The target is a protein from the marine bacterium Pseudoalteromonas tunicata, classed as an orphan because it has no assigned family. The chain shown may be only one domain of it.

Target sequence: MKKTDKKMNTAVIKQLNALCDELTFTLTGFRYVSHTLEAKSTQYAITVLLYFDTPENKDAAQLKKGEIVALIQSLLLPTGLTVNEKEIKWLIE

The binder is a nanobody, a single antibody domain that grips mainly with three loops, CDR1, CDR2 and CDR3. Both chains are numbered sequentially from their first residue.

Starting binder sequence: QVQLVESGGGLVQAGGSLRLSCAASESIDNFYLMGWFRQAPGPEREFVATIFDDEDAAYYRNSVKGRFTISRDNAKNTVYLQMNNMKPEDTAVYYCAASKSFETPPSKGYDYWGQGTQVTVSS

The site on the target combines a helical face (K6, N9, T10, I13, N17, D21) with neighbouring strands (R31 to T36, L49, Y51). It offers oily patches around I13 and L49, many polar groups, and charges of both signs. In the starting model, binder CDR2 lies along the helix, with Y59 reaching I13, L16, N17, V33, S34 and H35, while CDR3 covers the strands. Framework residues N62 and K65 add polar contacts at the edge.

Structures and outcomes alike are computed: they are likely to hold, but no experiment has checked them.

Each step swaps one or two binder residues in the parent sequence, the best design so far. A swap is carried forward only if the new design is predicted to be better.

**Step 1: D54E**

Binder D54, in CDR2, sits against target K6 and N9. It hydrogen-bonds to N9, and its backbone bonds to T10. The swap lengthens the side chain and keeps the negative charge. Is the D54E variant a stronger binder than the parent sequence?

Result: Yes, it is predicted to be stronger, and D54E joins the parent sequence. E54 still touches K6 and bonds to N9, but the T10 bond goes. Binder Y32 now rests on target M1. The contact list alone does not explain the gain; a longer acid that still suits the positive charge of K6 may be part of it.

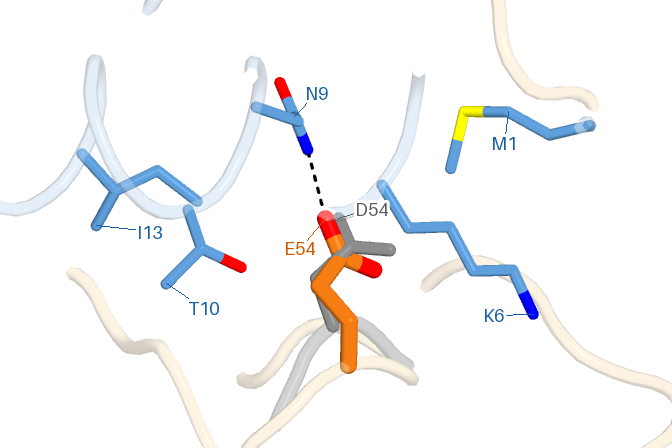
Close-up of D54E, with the old side chain gray, the new one orange and target residues M1, K6, N9, T10 and I13 blue. Only one of the repeated predictions is pictured each time, with dashes for its possible hydrogen bonds; only those that persist from model to model count as bonds in the text.

**Step 2: P105G and K108S**

Both residues are in binder CDR3. P105 lies against target T36 and L49, while K108 only grazes Y51 and I92. The swaps remove one side chain altogether and shorten the other, taking away its charge. Is the pair P105G, K108S tolerated without loss of affinity?

Result: Yes, tolerated, with predicted affinity about unchanged. G105 makes only light contact and S108 none that lasts. Elsewhere in the loop, binder T104 gains a hydrogen bond to target S34 and P106 settles on Y51, which may offset the loss. The parent sequence stays.

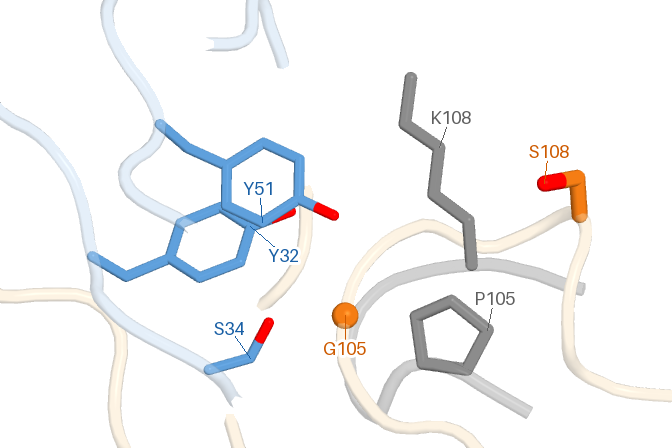
Close-up of P105G and K108S, with the old binder laid onto the new pose and target residues Y32, S34 and Y51 drawn.

**Step 3: S107I**

Binder S107, in CDR3, touches target Y32 and hydrogen-bonds to Y51. Isoleucine is larger and oily, and its side chain cannot form that bond. Does S107I leave binding intact?

Result: Yes, binding is predicted to be essentially untouched, and the parent sequence stays. I107 keeps no lasting contact with the target. The likely reading is that the small serine's contacts contribute little to the prediction.

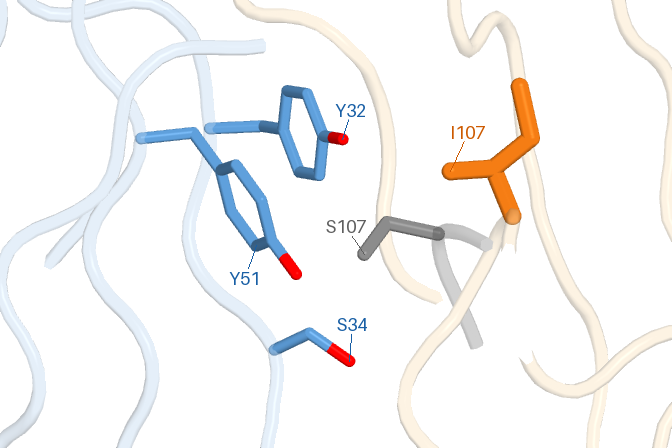
Close-up of S107I, with target residues Y32, S34 and Y51 drawn.

**Step 4: D53E and S107D**

Binder D53, in CDR2, forms a salt bridge with target K6. S107, in CDR3, again starts from its contacts with Y32 and Y51. One swap lengthens an acid; the other introduces one. Characterise the effect of D53E with S107D on binding to the target.

Result: Neutral: predicted binding is about the same, and the parent sequence stays. E53 keeps the salt bridge with K6, as its unchanged charge would allow. D107 keeps the bond to Y51 and lies against that ring instead of Y32.

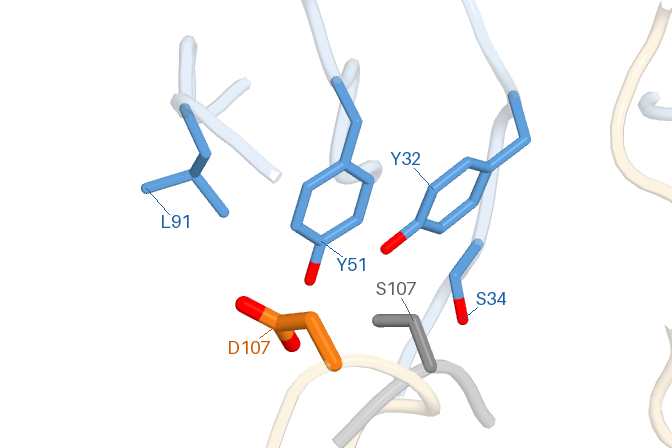
Close-up of S107D, with target residues Y32, S34, Y51 and L91 drawn.

**Step 5: P106F**

Binder P106, in CDR3, lies against target S34. Phenylalanine puts a large aromatic ring in place of the compact proline. What is the likely effect of P106F?

Result: Likely a large loss in binding, so the parent sequence stays. F106 finds new neighbours in target N17, C20 and Y32, but other contacts go: binder R61 leaves R31, and K65 no longer rests on N17 and C20. The ring's bulk probably displaces neighbours that matter more than the surface it gains.

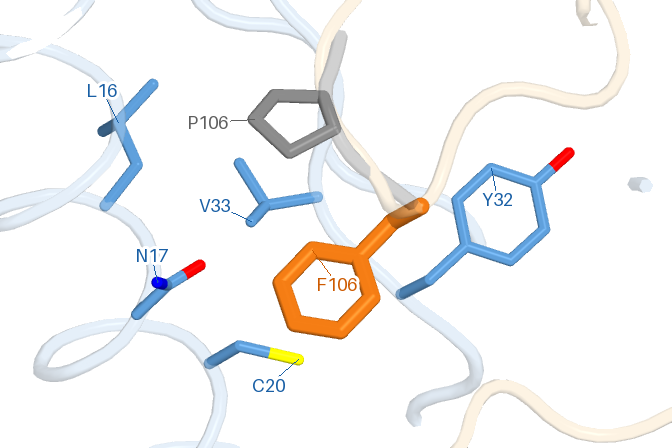
Close-up of P106F, with the old binder laid onto the new pose and target residues L16, N17, C20, Y32 and V33 drawn.

**Step 6: Y32M**

Binder Y32, in CDR1, rests on target M1 and hydrogen-bonds to N9. Methionine is also sizeable, but its side chain lacks the hydroxyl. Is the Y32M variant a stronger binder than the parent sequence?

Result: No, it is predicted to be equivalent, and the parent sequence stays. M32 keeps the contact with target M1 and loses the bond to N9. An oily side chain seems to be enough here, with the hydrogen bond adding little.

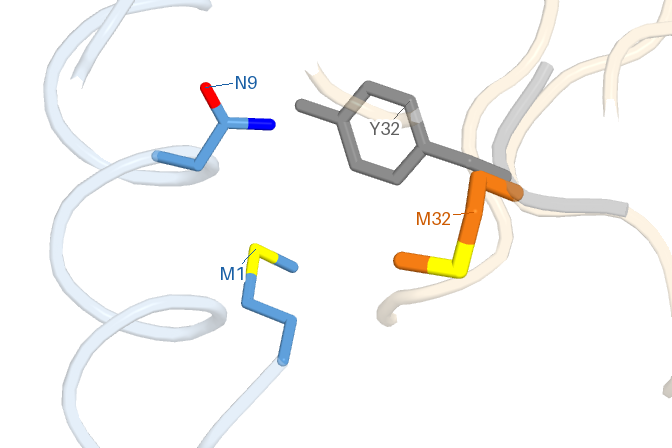
Close-up of Y32M, with target residues M1 and N9 drawn.

**Step 7: F52Y**

Binder F52, in CDR2, lies against target I13 and H35. Tyrosine keeps the aromatic ring and adds a hydroxyl. Is F52Y tolerated without loss of affinity?

Result: Yes, tolerated, with predicted affinity about unchanged; the parent sequence stays. Y52 holds on to I13 and trades H35 for N9. Binder Y32 loses M1 and A57 loses I13, yet the prediction hardly moves. The retained aromatic ring is a plausible reason.

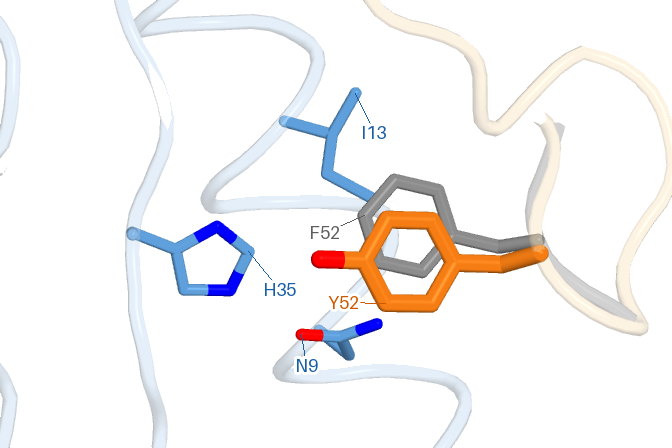
Close-up of F52Y, with target residues N9, I13 and H35 drawn.

**Step 8: A57V and K108W**

Binder A57, in CDR2, sits on target I13, and K108, in CDR3, lightly touches Y51 and I92. Both swaps add bulk, modestly at 57 and heavily at 108. Does the pair A57V, K108W leave binding intact?

Result: No, it is predicted to impair binding plainly, and the parent sequence stays. V57 touches T10 as well as I13, while W108 only brushes Y51. The extra contact at 57 brings no net benefit. Added size may be the problem, but the pair does not show at which position.

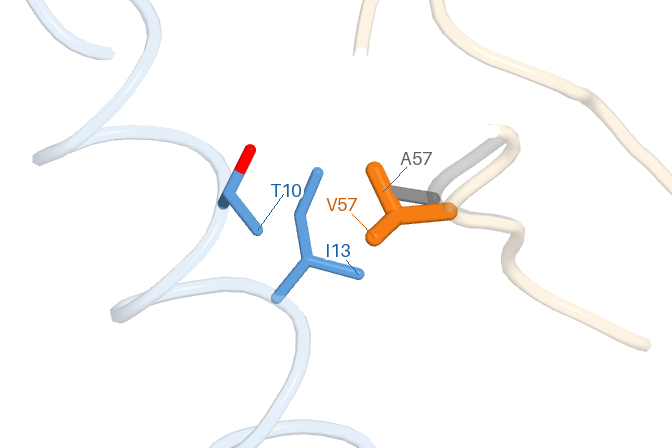
Close-up of A57V, with target residues T10 and I13 drawn.

**Step 9: A57W**

The same alanine, still resting on target I13, now becomes tryptophan, the largest side chain available, with nothing else altered. Characterise the effect of A57W on binding to the target.

Result: Unfavourable: binding is predicted to suffer badly, and the parent sequence stays. W57 spreads over T10, I13 and K14, but binder K65 loses its packing against N17 and C20. Here the loss belongs to position 57 alone, and the likely cause is too much bulk where alanine fits.

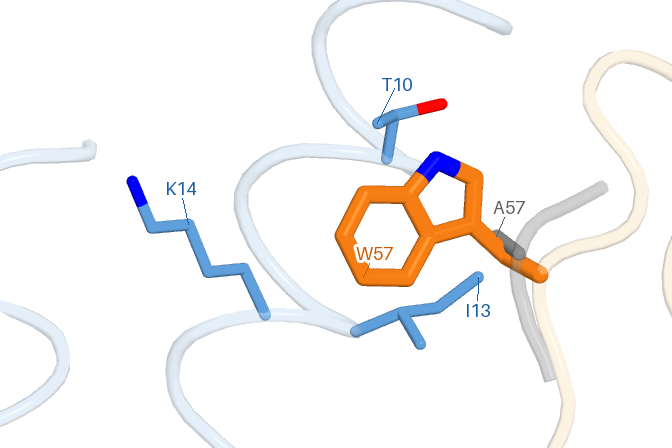
Close-up of A57W, with target residues T10, I13 and K14 drawn.

**Step 10: Y59F and P106L**

Binder Y59, in CDR2, touches target I13, L16, N17, V33, S34 and H35, and hydrogen-bonds to H35. P106, in CDR3, lies on S34. The first swap removes only a hydroxyl; the second replaces a compact ring with a branched oily chain. What is the likely effect of Y59F with P106L?

Result: Likely a large loss in binding, and the parent sequence stays. F59 keeps all its packing but not the bond to H35, and L106 still meets S34. Binder R61 and K65 also lose packing, on R31 and on N17 and C20. The missing polar bond may contribute, though the two swaps cannot be separated.

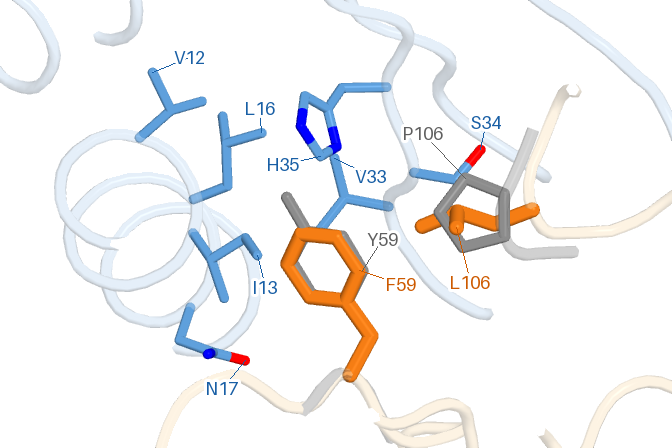
Close-up of Y59F and P106L, with target residues V12, I13, L16, N17, V33, S34 and H35 drawn.

**Step 11: A57M and A58L**

These neighbours are in binder CDR2. A57 rests on target I13, and the backbone of A58 hydrogen-bonds to N17. Both swaps bring in longer, oily side chains. Is the A57M, A58L variant a stronger binder than the parent sequence?

Result: No, it is predicted to be far weaker, and the parent sequence stays. The model does not settle on a placement for either new side chain, so no new contacts can be read. Crowding is a reasonable guess, but how much each swap contributes is unknown.

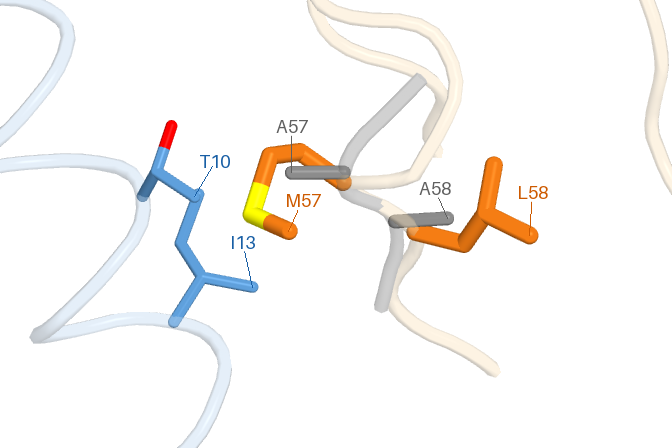
Close-up of A57M and A58L, with target residues T10 and I13 drawn.

**Step 12: A57Y and E103H**

Binder A57 again starts on target I13. E103, in CDR3, lies near target E38, an unfavourable pairing of like charges. One swap adds a large aromatic side chain; the other removes the acid. Is the pair A57Y, E103H tolerated without loss of affinity?

Result: No, much of the affinity is predicted to be lost, and the parent sequence stays. Y57 touches T10 and I13, and H103 rests on T36, but binder K65 again loses its packing on N17 and C20. Bulk at 57 is the likelier cause, given the result for A57W alone, though E103H is not tested by itself.

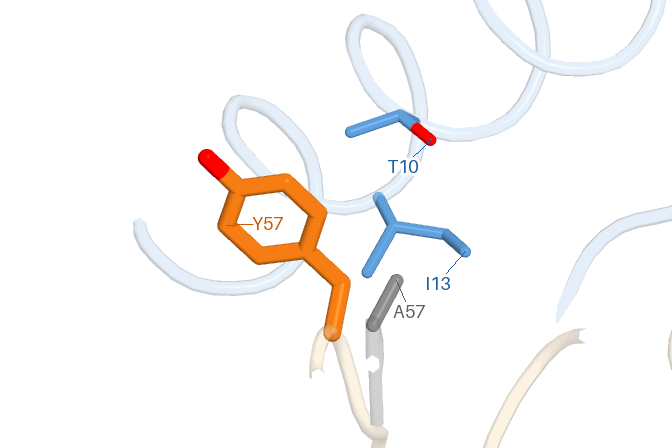
Close-up of A57Y, with target residues T10 and I13 drawn.

**Step 13: D53F and K108E**

Binder D53, in CDR2, holds its salt bridge with target K6, and K108, in CDR3, lightly touches Y51 and I92. The first swap gives up an acid for an aromatic ring; the second turns a positive charge negative. Does the pair D53F, K108E leave binding intact?

Result: Yes, and it is predicted to improve it, so both swaps join the parent sequence. F53 makes no lasting contact, and the K6 salt bridge is gone. E108 hydrogen-bonds to Y51, and binder E55 now bonds to N9 and lies against N9 and I13. These new polar contacts may outweigh the lost bridge, but neither swap can claim the gain alone.

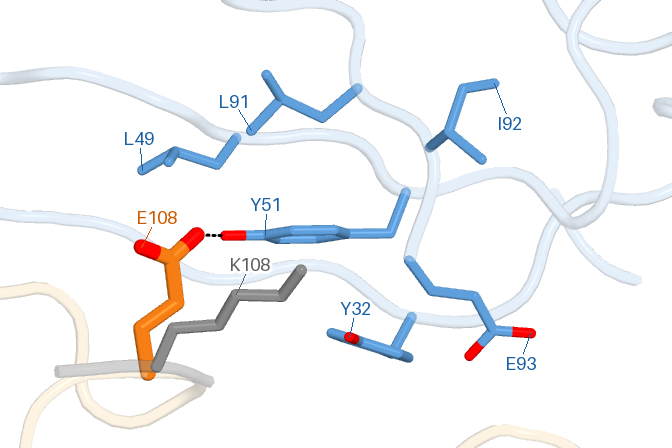
Close-up of K108E, with target residues Y32, L49, Y51, L91, I92 and E93 drawn.

**Step 14: Y59R and P105A**

In the new parent sequence, binder Y59 touches target I13, L16, N17, S34 and H35 and bonds to H35, while P105 lies on T36 and L49. The swaps put a charged chain in place of the aromatic ring and trim the proline. Characterise the effect of Y59R with P105A on binding to the target.

Result: Unfavourable: binding is predicted to suffer badly, and the parent sequence stays. R59 keeps the H35 bond but loses the broad packing, and A105 makes only light contact. Binder F102 moves from H35 to M1. A charged chain is a poor replacement for an aromatic ring beside I13 and L16, which probably contributes.

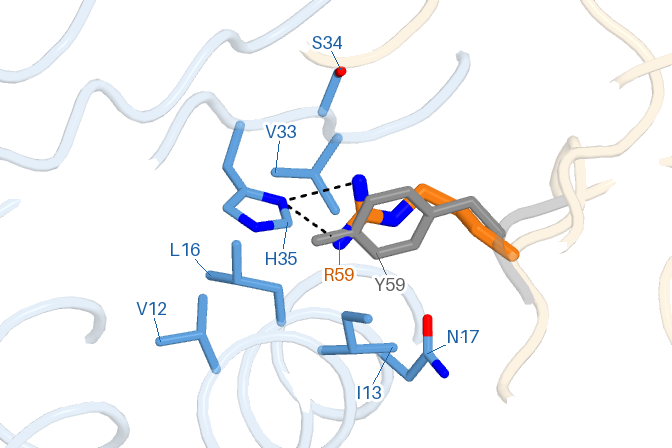
Close-up of Y59R, with target residues V12, I13, L16, N17, V33, S34 and H35 drawn.

**Step 15: Y59V and E108A**

Binder Y59 starts from the same broad contact, and E108 from its hydrogen bond to target Y51. Valine is oily but small; alanine cannot make the side-chain bond. What is the likely effect of Y59V with E108A?

Result: Likely a large loss in binding, and the parent sequence stays. V59 only skims I13 and N17, and A108 has no lasting contact. Valine is probably too small to cover what tyrosine covers, though the loss of E108 may also count.

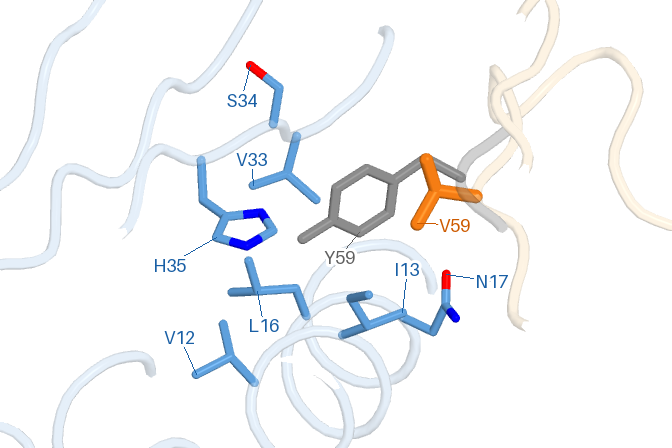
Close-up of Y59V, with target residues V12, I13, L16, N17, V33, S34 and H35 drawn.

**Step 16: S107A**

In this parent sequence, binder S107 touches target Y32 and Y51 and hydrogen-bonds to S34 and Y51. Alanine removes the hydroxyl and little else. Is the S107A variant a stronger binder than the parent sequence?

Result: No, it is predicted to be equivalent, and the parent sequence stays. A107 retains only a light touch on Y32. As with S107I, the lost hydrogen bonding appears to cost little.

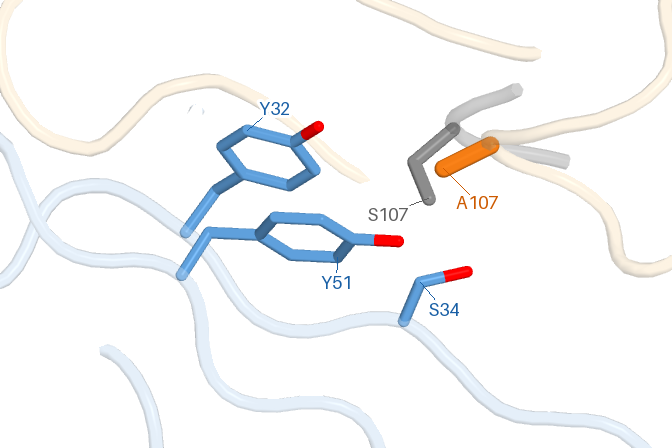
Close-up of S107A, with target residues Y32, S34 and Y51 drawn.

**Step 17: F102L and E103R**

Binder F102, in CDR3, lies against target H35 and T36, and its neighbour E103 grazes T36. The swaps exchange an aromatic ring for a smaller oily chain and an acid for a base. Is the pair F102L, E103R tolerated without loss of affinity?

Result: No, much of the affinity is predicted to be lost, and the parent sequence stays. Neither new side chain has a placement the model can support, so the contacts cannot explain the drop. Losing the ring at 102 may matter, but the pair leaves this open.

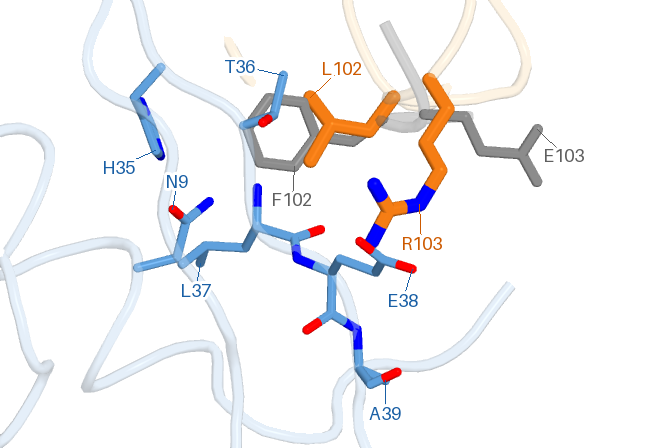
Close-up of F102L and E103R, with the variant laid onto the earlier design's pose and target residues N9, H35, T36, L37, E38 and A39 drawn.

**Step 18: S107R**

Binder S107 starts once more from target Y32, S34 and Y51. Arginine is far longer and carries a positive charge. Does S107R leave binding intact?

Result: No, it is predicted to impair binding severely, and the parent sequence stays. R107 reaches Y51 and E93 and bonds to the backbone of I92, while binder E103 comes close to the like-charged E38. The new contacts look favourable by themselves, so the likely cost is fitting such a long, charged chain into CDR3.

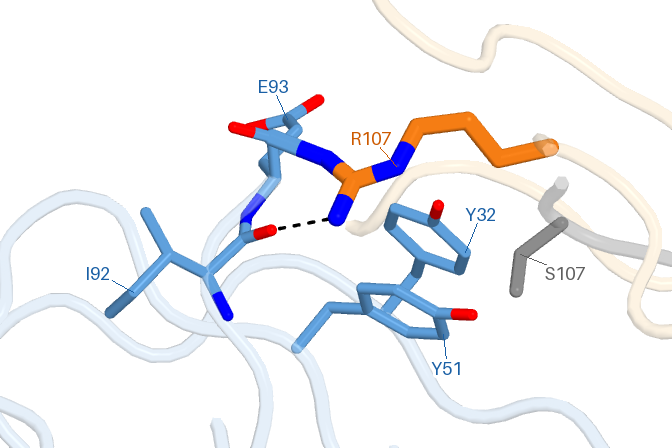
Close-up of S107R, with the old binder laid onto the new pose and target residues Y32, Y51, I92 and E93 drawn.

**Step 19: E55S and E108V**

Binder E55, in CDR2, hydrogen-bonds to target N9 and touches N9, T10 and I13. E108, in CDR3, bonds to Y51. Both swaps remove an acid, leaving a small polar group at 55 and an oily one at 108. Characterise the effect of E55S with E108V on binding to the target.

Result: Unfavourable: binding is predicted to suffer badly, and the parent sequence stays. S55 keeps only T10, and V108 has no lasting contact. Binder E54 picks up a bond to N9, evidently not enough to compensate. Losing two polar contacts is a plausible cause, with the shares unknown.

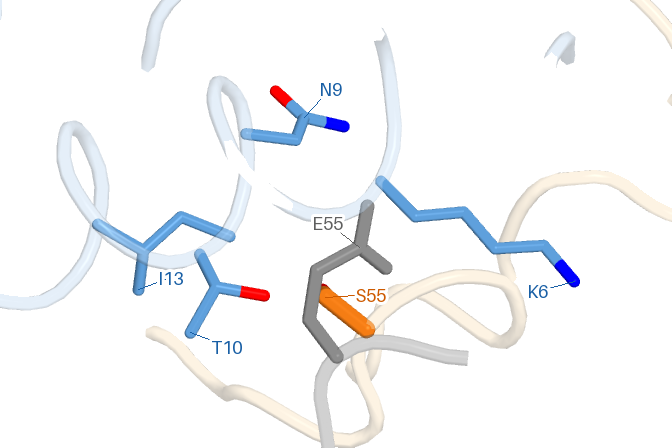
Close-up of E55S, with target residues K6, N9, T10 and I13 drawn.

**The design that results**

The best design overall is the parent sequence left by step 13, which carries D54E, D53F and K108E. It is predicted to bind far better than the starting nanobody.

Final binder sequence: QVQLVESGGGLVQAGGSLRLSCAASESIDNFYLMGWFRQAPGPEREFVATIFFEEDAAYYRNSVKGRFTISRDNAKNTVYLQMNNMKPEDTAVYYCAASKSFETPPSEGYDYWGQGTQVTVSS

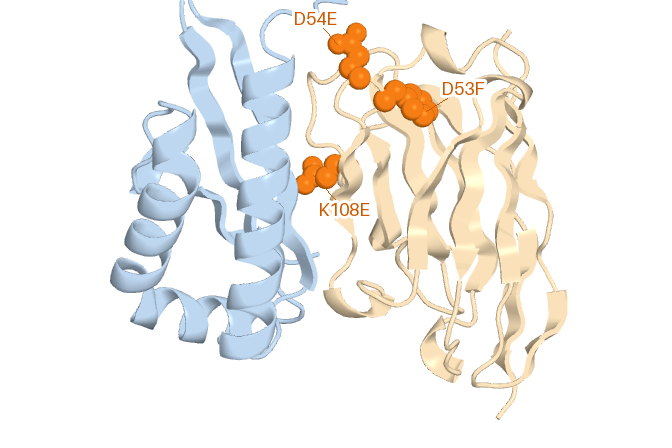
The whole final complex, with the target pale blue, the binder pale orange and the side chains that differ from the start shown as orange spheres.

**What this target wants from a binder**

The predictions favor a snug CDR2 against the target's helix. Position 57 should stay small: tryptophan alone is costly, and valine, methionine and tyrosine all appear in losing pairs. Position 59 favors tyrosine, which combines wide packing with a bond to target H35. Phenylalanine, arginine and valine each accompany a large loss there, though always alongside a second swap. Position 52 accepts either phenylalanine or tyrosine.

Acids suit the polar end of the helix. Glutamate at 54 improves on aspartate, and glutamate at 55 reaches target N9 in the final model. The salt bridge from position 53 to target K6 looks dispensable, since the design that gives it up improves, but only in company with K108E.

In CDR3, position 106 favors compact proline over phenylalanine. Position 107 tolerates serine, alanine and isoleucine, and aspartate in a neutral pair, but not arginine. Glutamate at 108 bonds to target Y51 and belongs to the best design, yet its own share is unproven. An aromatic ring at 102 is worth keeping until it is tested alone.

Framework N62 and K65 make polar contacts with target T24, F30, R31, N17 and D21. They are never swapped here, so their importance is inferred only from the model. Above all, the predictions warn against judging a swap by the contacts it adds: several bulky side chains touch more of the target and still fare worse.